Q: The target is a helix-turn-helix domain-containing protein from Microbacteriaceae: MEALAHVEVTPAFLTQAEVAVLLGVPERTLEGWRLTKSGPPWLKFGRHVKYDRVDVLAWAREQRRG

The starting binder is an antibody Fv: VH: QVQLVQSGAEVKKPGSSVKVSCKASGGSISKYILSWVRQAPGQGLEWMGWIFQSVNMINYAQKFQGRVIITADESSNTAYMELNSLKSEDTAVYYCAKHQTDRDSDDDSYGNQGLDIWGQGTMVTVSS VL: DIVLTQTPLSLPVSLGDQASISCRSSQSLLDFFGHTNLHWYLQKPGQSPKLLIYKVSNRASGVPDRFSGSGSGTDFTLKISRVEAEDLGVYFCSQNVFFIPQTFGAGTKLELK

Where do they meet?

A: A structure prediction model supplies every pose and outcome here; nothing is measured experimentally. Numbering is sequential along each chain. Binder residues carry VH or VL, and unprefixed residues are the target's.

The site is largely helical. The VH loops cover a patch around E18, V21, L22 and R53 and reach R28, while VL phenylalanines lie against L23, W33 and the helix bearing W59 through R64. The starting design is our first reference.

Q: Trial 1 makes VH F52->K and VH N56->R in CDR-H2. The phenylalanine rests on E18, V21 and L22, and the asparagine hydrogen-bonds to T10. What happens?

A: Predicted binding is reduced, and no reliable pose emerges. Two new positive charges may fit poorly on a partly hydrophobic patch near R53.

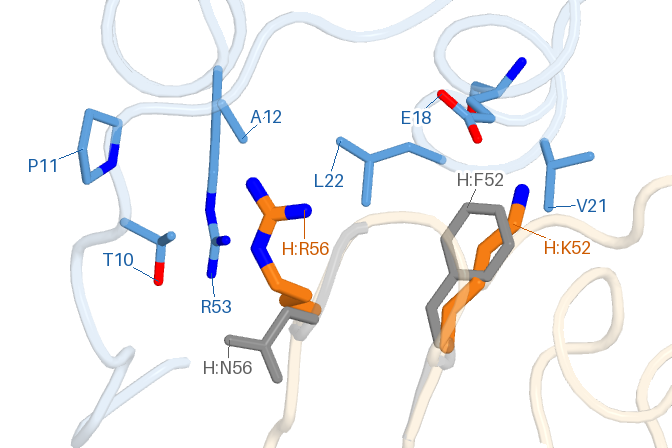
VH N56->R and VH F52->K overlaid on the earlier pose near T10, E18, V21 and L22, with old side chains gray, new ones orange and target residues blue. These views use one predicted model apiece and draw its polar contacts as dashes; some don't hold up in repeat predictions, and the text doesn't count them.

Q: Trial 2 combines VH F52->I, VH M57->T and VH D107->N. The methionine touches V7, L22, R53 and L57; the aspartate has no stable partner.

A: This is a poorer predicted binder, which the model cannot place with confidence. Shrinking two CDR-H2 side chains probably removes packing around L22.

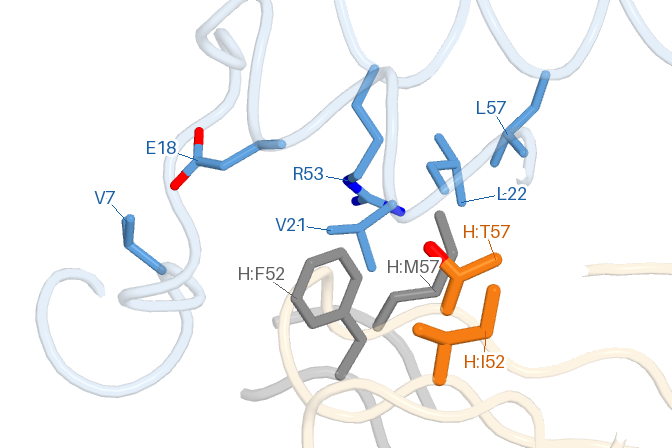
VH M57->T and VH F52->I beside V21, L22, R53 and L57.

Q: What about trial 3, with VH I33->Q, VH N56->F and VH D108->P? The originals contact V21, hydrogen-bond to T10 and form a salt bridge with R28, respectively.

A: By the model, it is less likely to bind. Its pose is uncertain, and any of the three disturbed interactions could be responsible.

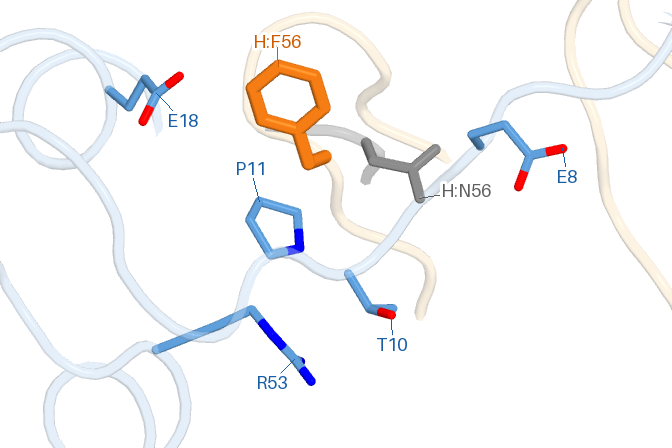
VH N56->F near T10, P11 and R53.

Q: Trial 4 makes VH N56->D and VH M57->L, at the T10 and L22 contacts, plus VH D102->P, where CDR-H3 has no lasting contact.

A: Predicted binding is improved, and this becomes the reference. VH P102 nestles against A20, V21, G24, V25 and P26, VH D56 makes a backbone hydrogen bond to R53, and VH L57 retains L22 and R53. VH D104 gains backbone hydrogen bonds with E27 and R28, although VH D108 loses its salt bridge. Proline plausibly stiffens the loop and suits this nonpolar turn, but the three mutations share the credit.

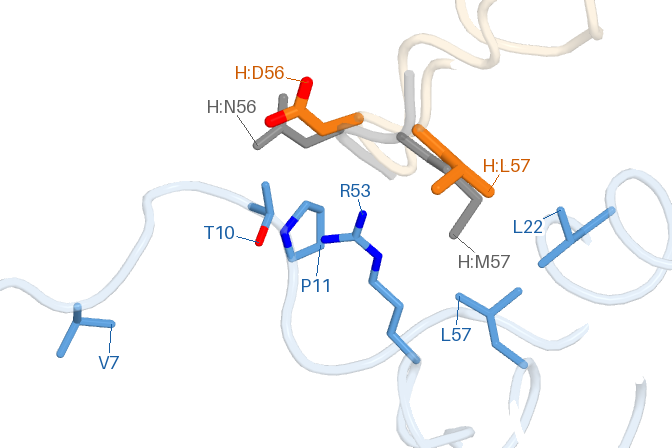
VH M57->L and VH N56->D near T10, L22 and R53.

Q: Trial 5 brings VH Y32->F and VH T101->V. The tyrosine grazes V21, and the threonine holds nothing steadily.

A: The result is a better predicted binder, and both mutations carry forward. Each new residue only brushes V21, while VH D104 now packs against R28. Removing hydroxyls beside a hydrophobic patch may help, though such light contacts explain little.

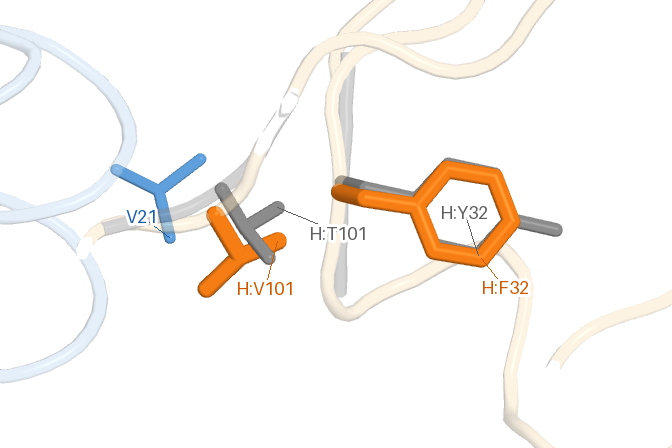
VH T101->V and VH Y32->F beside V21.

Q: Trial 6 has VL F33->L and VL I100->Q. The CDR-L1 ring lies against W33 and W59, and the CDR-L3 isoleucine just reaches R64.

A: The model finds it more likely to bind, making it the reference. VL L33 keeps W33, and VL Q100 has no regular partner. The contacts do not account for the gain.

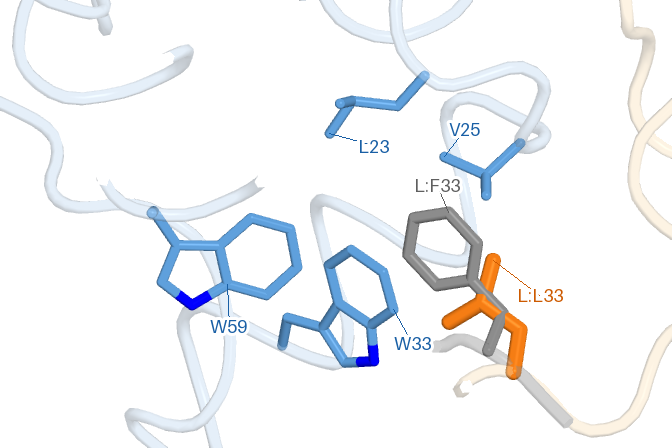
VL F33->L near W33 and W59.

Q: Trial 7 pairs VH Q113->N with VL F99->L. The glutamine skims L23 and G24; the CDR-L3 phenylalanine covers A60, R61 and R64.

A: Predicted binding is reduced. VH N113 skims only G24, and VL L99 keeps only R61. Leucine probably covers this helix less well than a broad ring, which can lie flat against arginines.

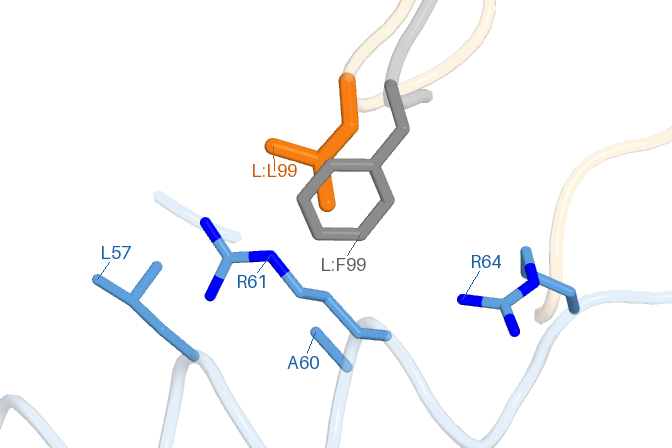
VL F99->L beside A60, R61 and R64.

Q: Trial 8 repeats VH Q113->N and VL F99->L, adding VH I33->P at CDR-H1's contact with V21.

A: It is a far poorer predicted binder than the reference. The proline still touches V21, and VH D56 gains a salt bridge with R53, but loses a hydrogen bond it makes to T10 in the reference. VH F52 also loses E18. Comparison with trial 7 ties the extra drop to proline, which may distort the backbone supporting neighboring loops.

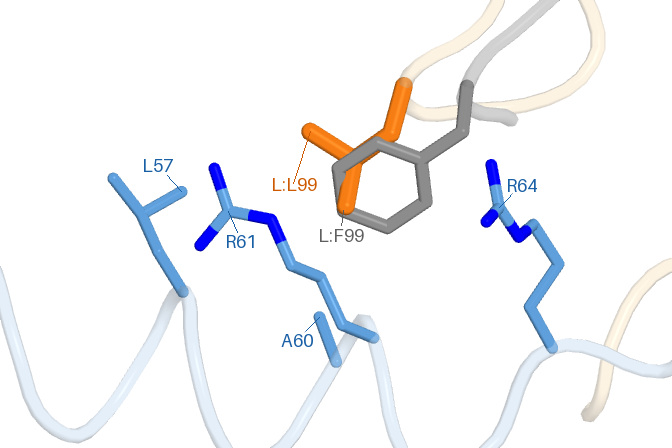
VL F99->L with L57, A60, R61 and R64.

Q: Trial 9 makes VH Y110->F and VL F98->L. The tyrosine brushes P26, and the phenylalanine sits on L23 and A60.

A: Predicted binding is essentially unchanged, so the reference stays. VH F110 grazes L23 and V25, and VL L98 lightly touches L22, L23, A60 and R64. VL F99 picks up L57, perhaps offsetting the looser packing.

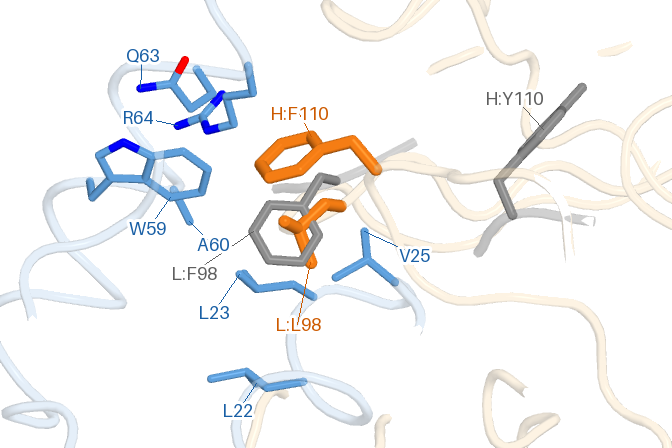
VH Y110->F and VL F98->L near L23, V25 and A60, with the old binder overlaid on the new pose.

Q: Trial 10 combines VL F99->L with VH H99->R and VL Q102->I, two positions without steady target contact.

A: This variant is less likely to bind, by the model. Those two positions still engage nothing, while VL L99 holds R61 and R64 but loses A60. That loss, or altered loop shapes, could explain it.

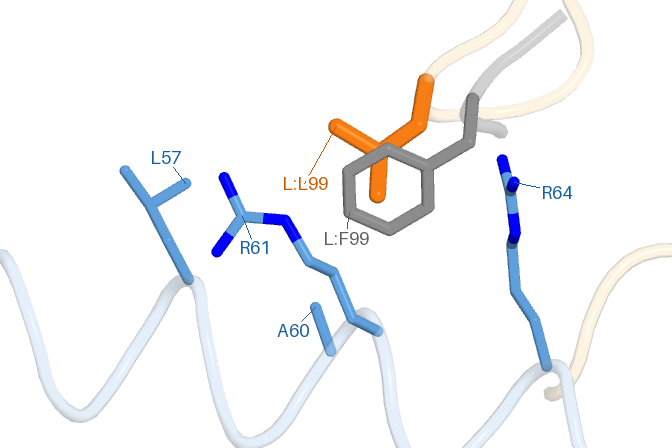
VL F99->L near A60, R61 and R64.

Q: And trial 11, joining VL F99->L to VH R103->S? That arginine lightly touches P26 and R28.

A: Predicted binding is reduced. VH S103 grazes only P26, and VL L99 retains only R61, again suggesting that the ring matters.

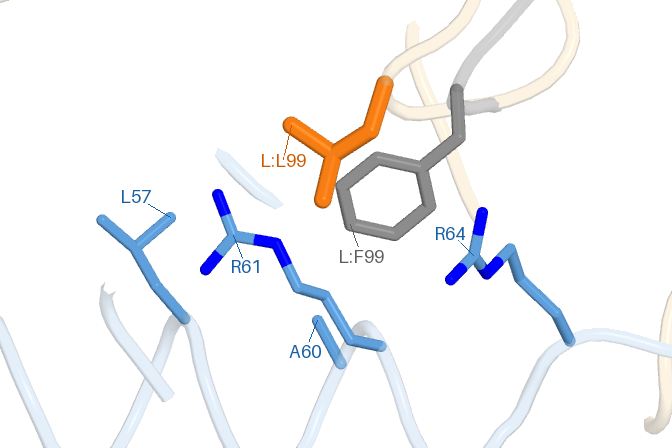
VL F99->L alongside L57, A60, R61 and R64.

Q: Trial 12 changes the same arginine, VH R103->M, along with VH P102->Y. The proline fits against V21, G24, V25 and P26.

A: The model rates it much less likely to bind. VH Y102 keeps just V25 and P26, VH M103 has no stable contact, VH I33 loses V21, and VH D104 loses R28. The bulky tyrosine may push CDR-H3 out of position.

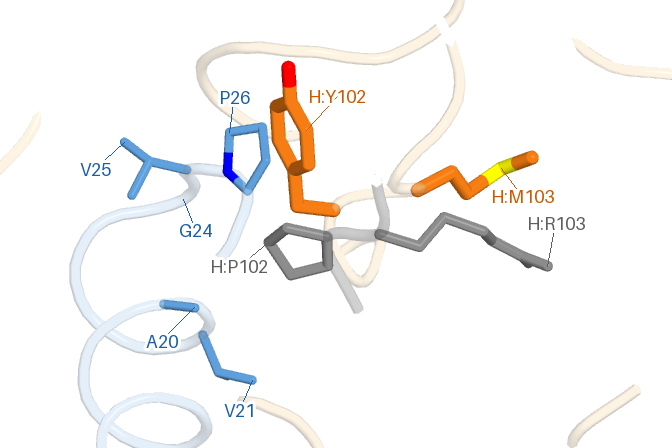
VH P102->Y and VH R103->M near V21, G24, V25 and P26.

Q: Trial 13 couples VL F99->L with VH N112->D, where the asparagine just reaches G24.

A: It is a poorer predicted binder. VH D112 still grazes G24, VL L99 holds only R61, and VH D56 loses its bond to T10. Thinner helix coverage is a likely cause, though the added charge may contribute.

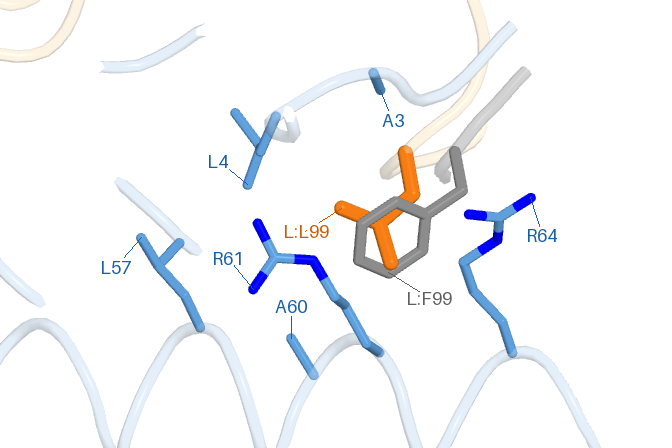
VL F99->L with A3, L4, A60, R61 and R64.

Q: Trial 14 takes VH R103->S and VL F99->L and adds VH Q100->G, whose glutamine has no consistent contact.

A: Predicted binding is reduced against the reference. VH S103 brushes P26 and R28, VL L99 misses A60, and the T10 hydrogen bond disappears. Glycine may also loosen CDR-H3.

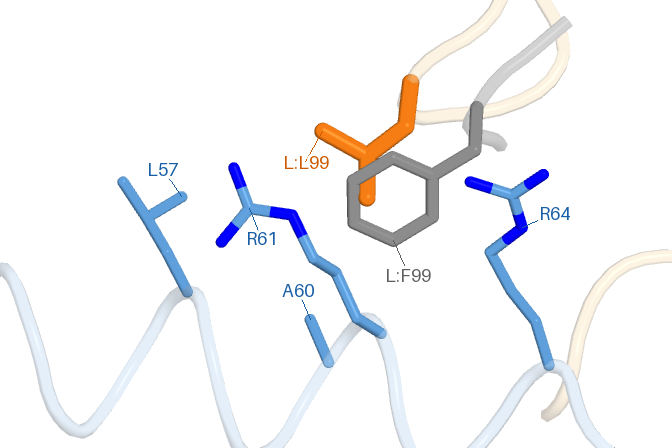
VL F99->L next to A60, R61 and R64.

Q: Trial 15 makes VH S54->I and VH P102->Y. The serine hydrogen-bonds to E18, and the proline sits on the turn around G24.

A: Predicted binding is sharply reduced, with no dependable pose. Isoleucine lacks the serine's hydroxyl, and tyrosine may again crowd the turn.

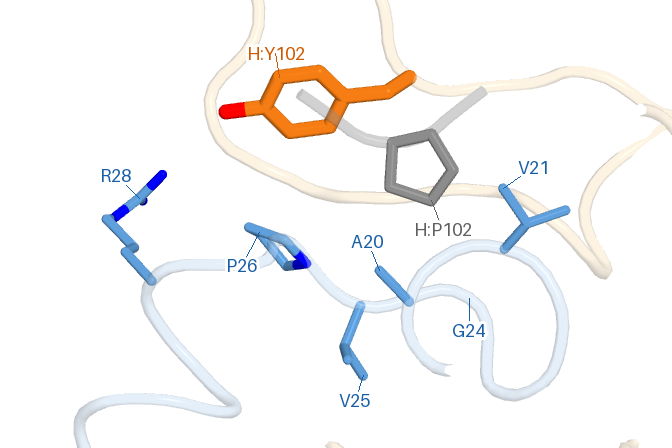
VH P102->Y near V21, G24, P26 and R28.

Q: Which design comes out best overall?

A: The one from trial 6, a far better predicted binder than the start, with a moderately confident interface. It carries VH Y32->F, VH N56->D, VH M57->L, VH T101->V, VH D102->P, VL F33->L and VL I100->Q.

Its sequence is: VH: QVQLVQSGAEVKKPGSSVKVSCKASGGSISKFILSWVRQAPGQGLEWMGWIFQSVDLINYAQKFQGRVIITADESSNTAYMELNSLKSEDTAVYYCAKHQVPRDSDDDSYGNQGLDIWGQGTMVTVSS VL: DIVLTQTPLSLPVSLGDQASISCRSSQSLLDFLGHTNLHWYLQKPGQSPKLLIYKVSNRASGVPDRFSGSGSGTDFTLKISRVEAEDLGVYFCSQNVFFQPQTFGAGTKLELK

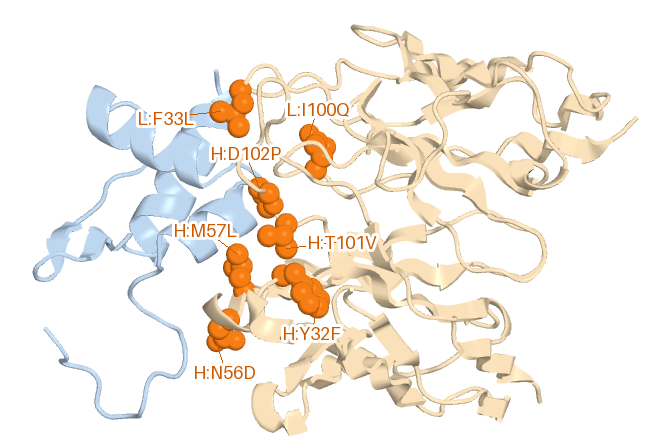
The final complex, with the target pale blue, the binder pale orange and side chains changed from the start as orange spheres.

Q: So what does this target want from a binder?

A: The predictions favor hydrophobic cover around V21 and L22 from VH I33 and VH F52, with VH V55 on L14 and a compact proline at VH 102 against G24 through P26. Short polar residues border that patch: VH S54 bonds to E18, VH D56 to T10 and R53, and VH D104 to the R28 backbone. Aromatic rings suit the helix from W59 to R64, notably at VL F32 and VL F99, while leucine appears acceptable at VL 33 and VL 98.

They disfavor proline at VH 33, and variants with tyrosine at VH 102, lysine or isoleucine at VH 52, or leucine at VL 99, although those three positions only ever change alongside others.